# Side-chain swaps in an antibody Fv against an Rrf2 family regulator

The target was a bacterial Rrf2 family transcriptional regulator.

Target sequence: MIFSKPTSYAIRALVFLAQHYQQGSVFVSEIAKAEQLPAPFLSKLIRELSAAGVVTSLRGPGGGISLSHPPNQVSLYDVFMLYDGLTLSNECLLGHAICSDETACCVHRLWKPTKTEIERFLKGTSIADLLEMRQEQRDILLPRH

Starting Fv, with VH and VL each numbered sequentially: VH: EVQLVQSGAEVKKPGESLKISCKGSGYTFTDATIHWVRQAPGQRLEWMGSINAYPGHSAYNQKFKDRFVFSLDTSVSTAYLQISSLKAEDTAVYYCARWQFNYLGYWGQGTTVTVSS VL: DIQMTQSPSSVSASVGDRVTITCSASQGIKGFLNWYQQKPGKAPKLLIYHADTLESGVPSRFSGSGSGTDFTLTISSLQPEDFATYYCQYLLFNKVTFGGGTKLEIK

Every structure and binding outcome described here was predicted by computation, not measured.

## Round 1

The swaps were R to K at VH position 98, L to Y at VL 92 and F to H at VL 93. VH R98 had grazed target Q73, VL L92 had rested on target L82, and VL F93 had covered target G53, V54, H69 and V74.

Versus the starting design, which remained the template, the variant was probably a far weaker binder. No reliable pose emerged. Adding polarity to a largely nonpolar contact may have hurt, but no swap could be singled out.

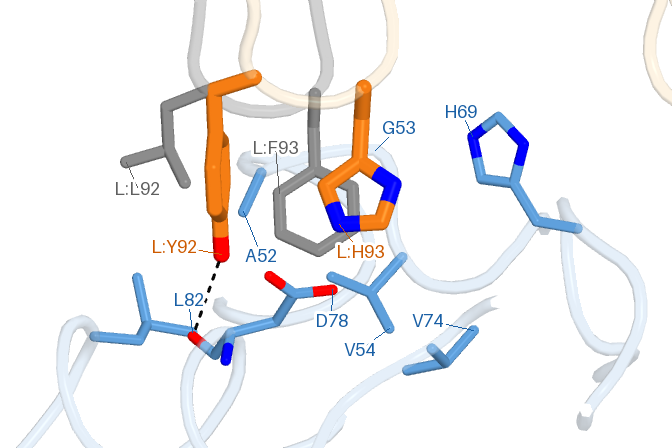
VL F93H and L92Y near target V54, H69, V74 and L82, with old side chains gray, new ones orange and target residues blue. Dashes in these pictures mark polar contacts in a single prediction; a bond that most other predictions lack is treated as absent in the text.

## Round 2

The swap was T to V at VH position 33, where threonine had hydrogen-bonded to target H69.

Of the two, the better predicted binder was the variant, which became the template. Valine packed against target H69 and P70. It resembles threonine with a methyl replacing the hydroxyl, so these rings apparently suited nonpolar contact better than a hydrogen bond.

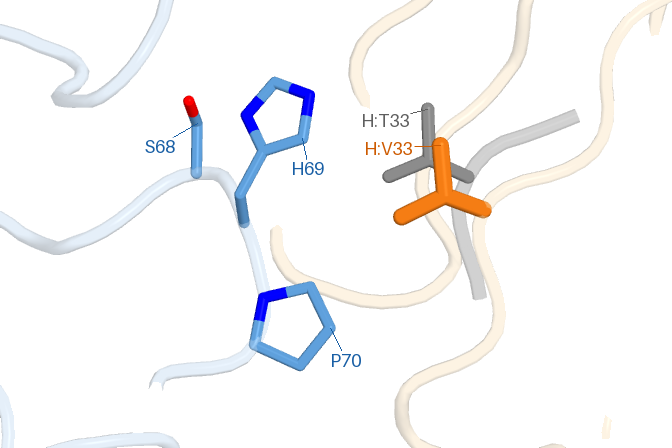
VH T33V beside target S68, H69 and P70.

## Round 3

VH took D to P at position 31 and R to H at 98. The aspartate had lain against target Y21 and P70, while the arginine had skimmed Q73.

The variant, set against the template, was predicted to bind more weakly and was dropped. VH H98 stayed marginal, VH P31 made no lasting contact, and VH T30 lost its backbone hydrogen bond to target Q22. Proline's constrained backbone may have disturbed CDR-H1.

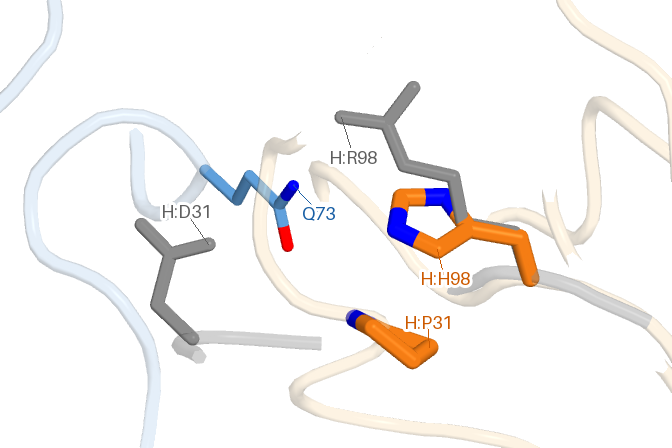
VH D31P and R98H with target Q73, the old binder overlaid on the new pose.

## Round 4

The swaps were H to Q at VH position 57, D to N at VL 52 and T to S at VL 53. The histidine had brushed target T56. The aspartate had formed a salt bridge with target K123 close to E119, and the threonine had hydrogen-bonded to K123.

Versus the template, the variant was probably the stronger binder, and all three swaps were kept. VL N52 and S53 both hydrogen-bonded to target K123, while VH Q57 remained peripheral. Relief of repulsion from target E119 plausibly outweighed the lost salt bridge, though that swap was not isolated.

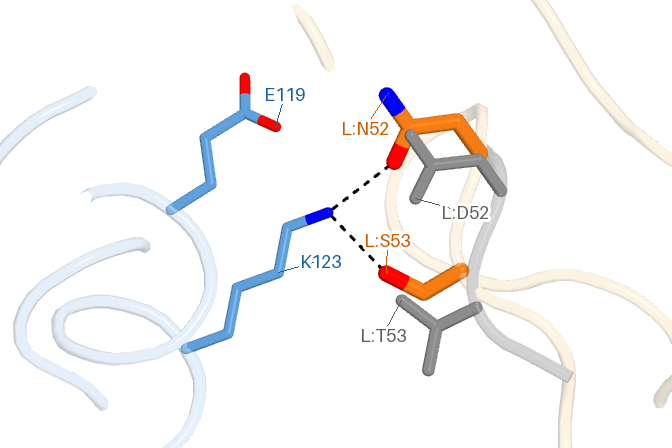
VL D52N and T53S beside target E119 and K123.

## Round 5

The swaps were Y to K at VH position 54, F to G at VL 32 and L to F at VL 92. The old residues had packed, respectively, on target Y21 and Q22, on D78, M81 and L82, and on L82.

Neither design was predicted to bind better, so the template stood. VH K54 lay against target Y21 and hydrogen-bonded to its backbone. VL G32 lost contact, but VL F92 reached target D78 and L82, perhaps compensating for the missing ring.

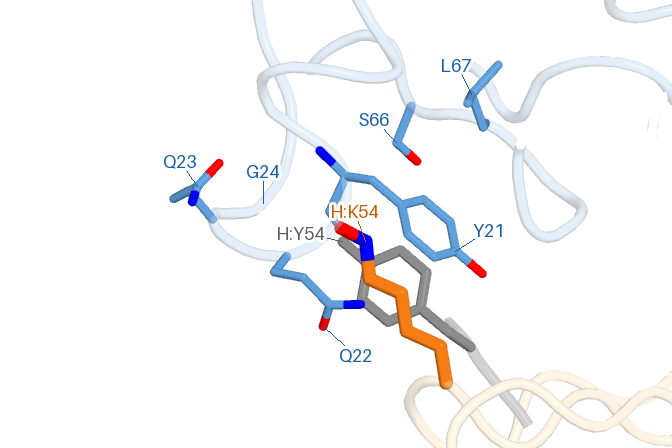
VH Y54K near target Y21, Q22 and G24.

## Round 6

The swap was W to H at VH position 99, whose indole had rested on target H69 and Q73.

Set against the template, the variant was an equivalent binder in the prediction and was not adopted. Histidine kept only the H69 contact, and VH F101 lost its backbone pairing with target Q73. Gains elsewhere, including a hydrogen bond from VH N52 to target Y21, may have balanced this.

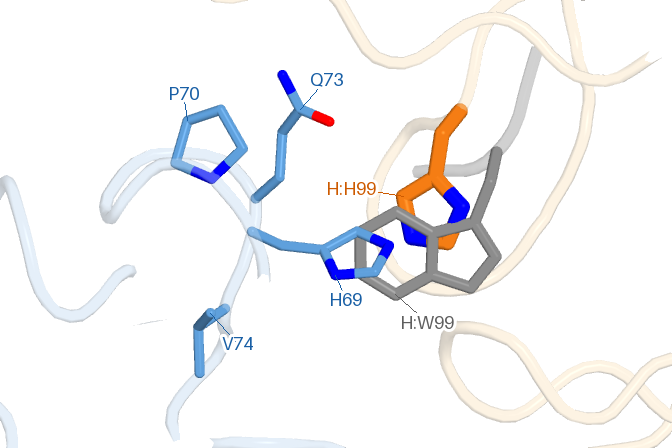
VH W99H beside target H69 and Q73.

## Round 7

The swap was F to L at VH position 101, in CDR-H3. Phenylalanine had lain along the target loop from N72 to S75, pairing backbone to backbone with Q73.

Versus the template, the variant was probably the weaker binder and was discarded. Leucine retained packing and a hydrogen bond only at Q73, while VH V33 and Q100 also lost contacts. A broad, flat ring seemed to fit this loop better than a branched chain.

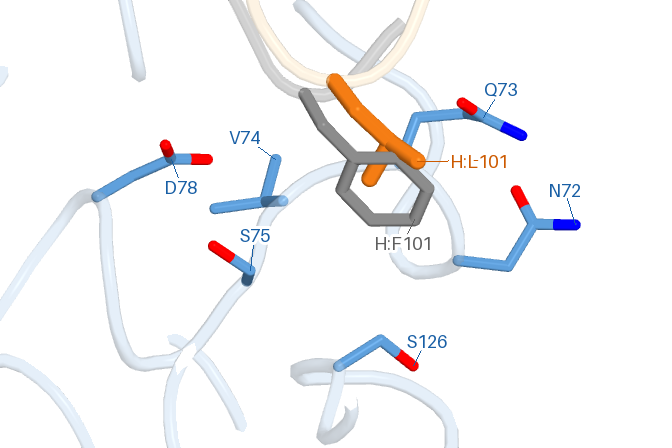
VH F101L beside target N72, Q73, V74 and S75.

## Round 8

F to L at VH position 101 was combined with N to E at VL 52. The phenylalanine had spanned target N72 to S75, and the asparagine had hydrogen-bonded to K123.

Of the two, the better predicted binder was the template. Leucine again engaged only target Q73, and glutamate found no steady partner. The leucine alone could explain the decline, leaving the acid's effect uncertain.

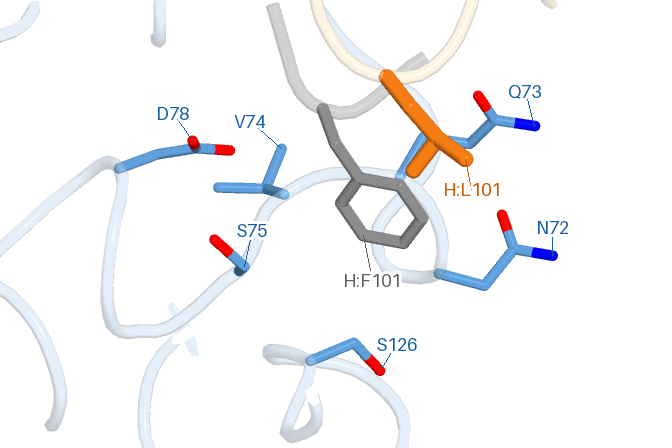
VH F101L with target N72 to S75 and D78.

## Round 9

VH took Q to H at position 57, restoring the original residue near target T56, and F to H at 101, replacing the ring along N72 to S75.

The variant, set against the template, was predicted to be much weaker and was abandoned. VH H57 hardly met the target, and VH H101 only packed on Q73 and hydrogen-bonded to its backbone. A small polar ring apparently could not cover the loop, although the reversion may also have contributed.

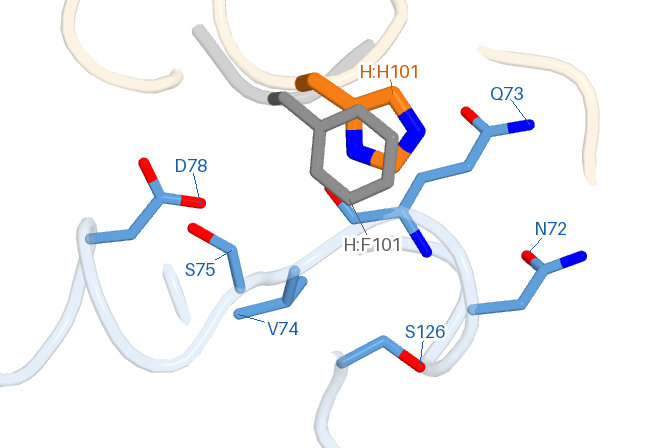
VH F101H beside target N72, Q73, V74 and S75.

## Round 10

The swaps were D to S at VH position 31, S to N at VL 53 and F to Y at VL 93. The old residues had contacted, respectively, target P70, K123, and the patch of G53, V54, H69 and V74.

Versus the template, the variant was probably weaker and was not kept. VH S31 touched target Y21, and VL N53 preserved the K123 bond. VL Y93 hydrogen-bonded to target D78 but left V74, and VH F101 lost its backbone pairing. The added hydroxyl may have drawn the ring out of place.

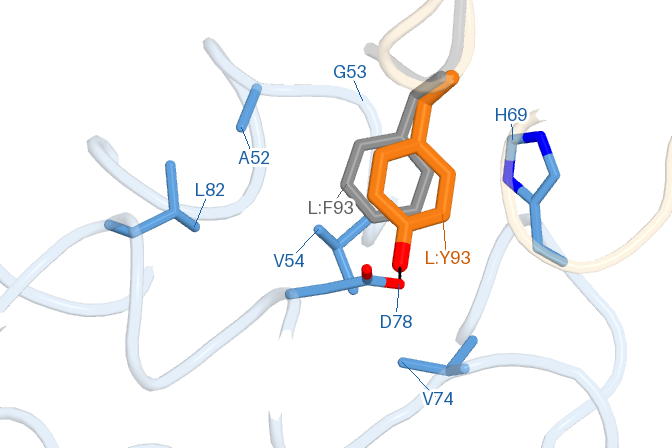
VL F93Y among target G53, V54, H69, V74 and D78.

## Round 11

The swaps were N to G at VH position 52, Y to A at VH 54 and F to H at VL 32. The asparagine had hydrogen-bonded to the target S68 backbone, the tyrosine had met Y21 and Q22, and the phenylalanine had covered D78, M81 and L82.

Of the two, the template was by far the better predicted binder. Glycine lost contact, alanine still touched target Y21 and Q22, and histidine kept only M81. Since the other two positions had tolerated change in round 5, suspicion fell on losing VH N52.

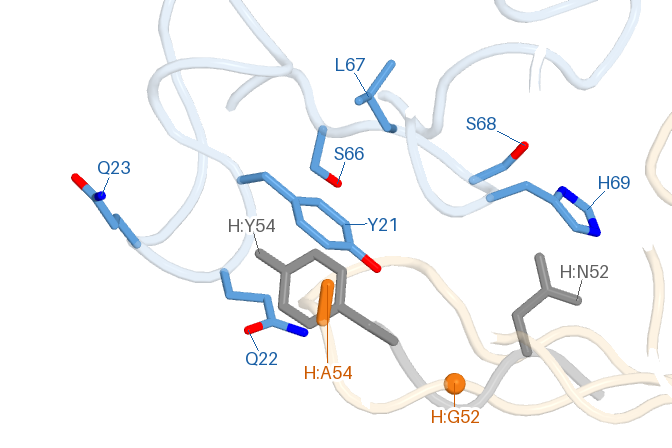
VH N52G and Y54A near target Y21, Q22 and S68.

## Round 12

N to P at VH position 52 accompanied F to W at VL 32. The old residues had engaged the target S68 backbone and the helix bearing D78, M81 and L82, respectively.

Set against the template, the variant was a far weaker binder in the prediction and was dropped. Tryptophan kept all three helix contacts, whereas proline only grazed S68. This again implicated the lost hydrogen bond, though strain from proline or tryptophan remained possible.

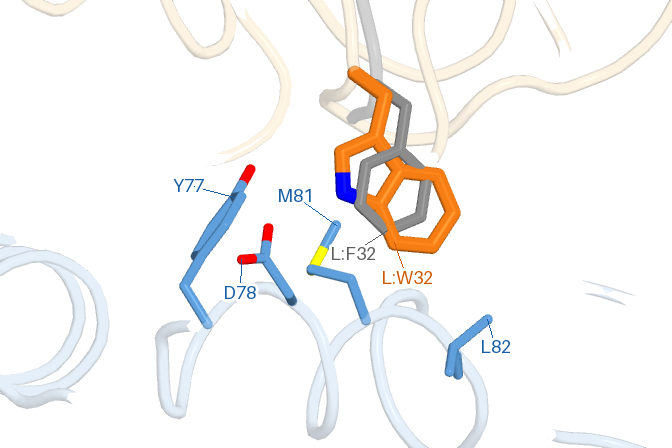
VL F32W beside target Y77, D78, M81 and L82.

## Round 13

The swap was E to Q at VL position 55, which had no stable target contact.

Versus the template, the variant was probably an equally good binder, and the template stayed. Glutamine also made no contact, so the charge here seemed to matter little.

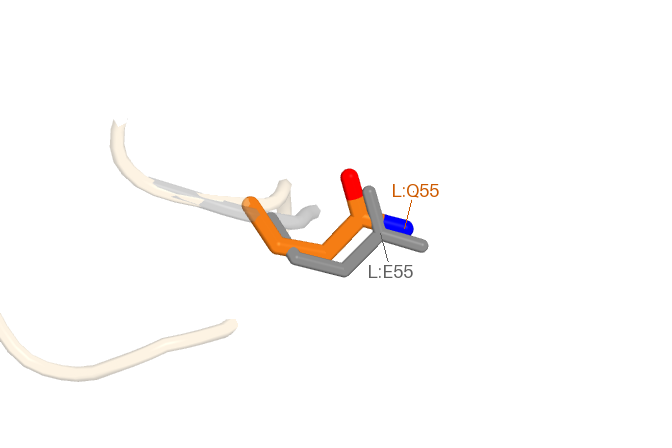
VL E55Q, with no target residue close enough to draw.

## Round 14

The swaps were R to Y at VH position 98, at the fringe of target Q73, and F to E at VL 32, which had packed on target D78, M81 and L82.

Neither design came out as the better predicted binder, and the template was retained. Tyrosine hydrogen-bonded to target Q73, while glutamate lay against Y77 and M81 with its charge near D78. The new bond may have offset that repulsion.

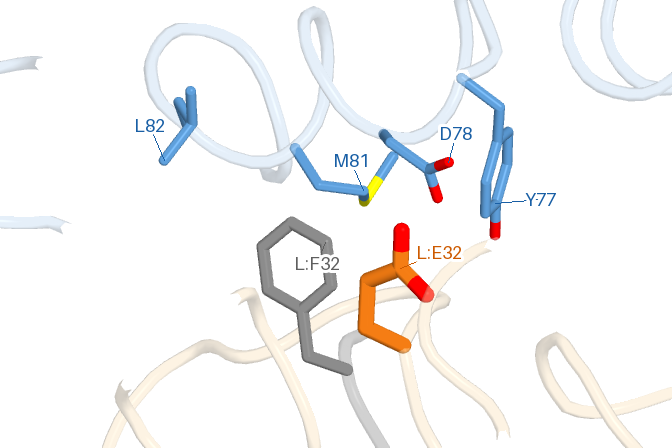
VL F32E beside target Y77, D78, M81 and L82.

## Round 15

The swaps were P to A at VH position 55 and N to Q at VL 52. Proline had brushed target L67 and S68, and asparagine had hydrogen-bonded to K123.

The variant, set against the template, was predicted to bind more strongly and replaced it. VH A55 packed on target S68, and VH Y54 left Q22 but gained H69, P70 and a backbone hydrogen bond to Y21. VL Q52 gave up K123 and merely skimmed L86, S89 and N90. Removing proline may have let CDR-H2 settle closer, but neither swap was tested alone.

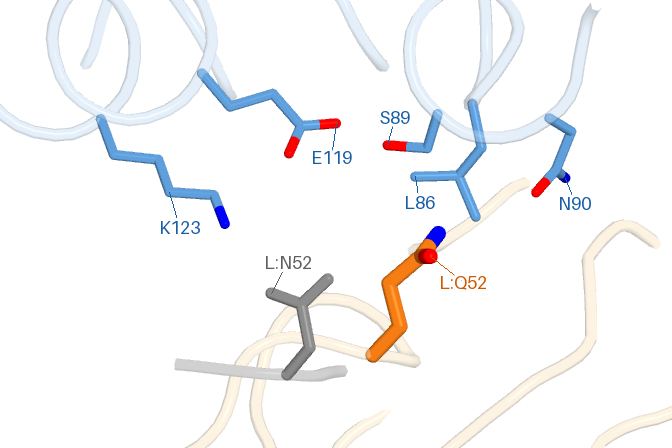
VL N52Q with target L86, S89, N90, E119 and K123.

## Round 16

VH took D to S at position 31, W to L at 99 and F to Y at 101. The aspartate had hydrogen-bonded to target N72 and Q73, the tryptophan had rested on H69 and Q73, and the phenylalanine had spanned N72 to S75.

Versus the template, the variant was probably weaker and was set aside. Serine kept only the N72 bond, leucine hardly reached the target, and tyrosine lost N72 and the backbone pairing, though it still hydrogen-bonded to Q73. Several small losses along one loop likely added up.

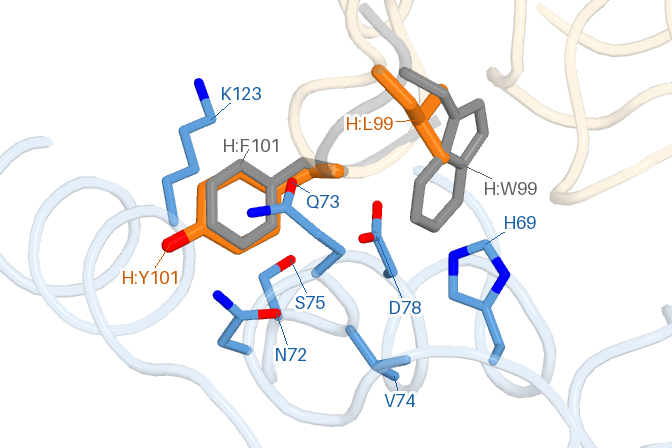
VH W99L and F101Y near target H69 and N72 to S75.

## Round 17

VL took F to Y at positions 32 and 93. The first ring had packed on target M81 and L82, the second on A52, G53, V54, H69 and V74.

Of the two, the template was the better predicted binder by a wide margin. Both tyrosines hydrogen-bonded to target D78, giving up contact with M81, L82, A52 and V74, and VH F101 lost its backbone pairing. Polar bonds to an acid apparently did not repay the lost packing.

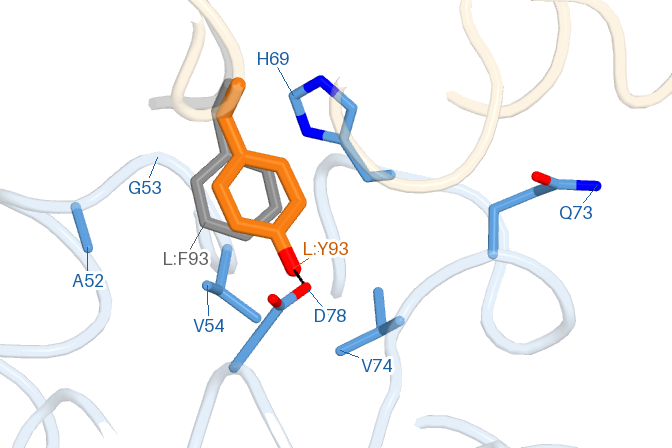
VL F93Y among target G53, V54, H69, V74 and D78.

## The best design and what the target favored

The round 15 design was the best, with a confidently modelled interface and far stronger predicted binding than the start. It carried T to V at VH 33, P to A at VH 55, H to Q at VH 57, D to Q at VL 52 and T to S at VL 53.

Final sequence: VH: EVQLVQSGAEVKKPGESLKISCKGSGYTFTDAVIHWVRQAPGQRLEWMGSINAYAGQSAYNQKFKDRFVFSLDTSVSTAYLQISSLKAEDTAVYYCARWQFNYLGYWGQGTTVTVSS VL: DIQMTQSPSSVSASVGDRVTITCSASQGIKGFLNWYQQKPGKAPKLLIYHAQSLESGVPSRFSGSGSGTDFTLTISSLQPEDFATYYCQYLLFNKVTFGGGTKLEIK

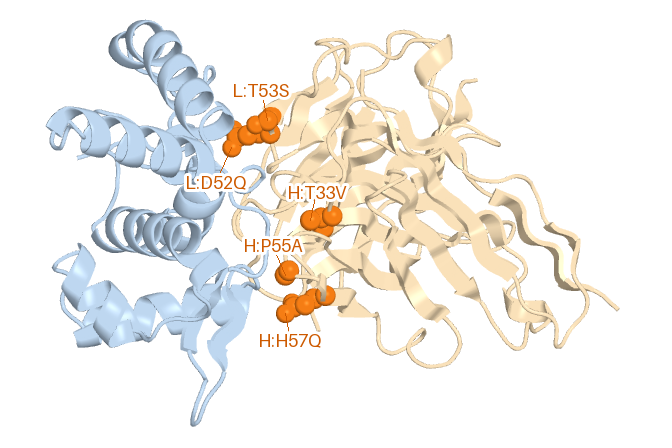
The final complex, with the target pale blue, the binder pale orange and side chains changed from the start as orange spheres.

The predictions favored close coverage of the target loop from S68 to S75. The clearest preferences, each isolated by a single swap, were phenylalanine over leucine at VH 101 and valine over threonine at VH 33. Around these, the best models had asparagine at VH 52 bonded to the target S68 backbone, alanine at VH 55, aspartate at VH 31 and a ring at VH 99.

On VL, they favored phenylalanine at 93 against target V54 and V74, and neutral polar residues at 52 and 53, toward target E119 and K123. VL 32 tolerated some very different side chains, and VL 55 appeared indifferent to losing its charge.

The changes to avoid, as judged mostly from combined swaps, were replacing VH N52, D31 or F101, and trading the nonpolar packing of VL F93 for a hydrogen bond to target D78.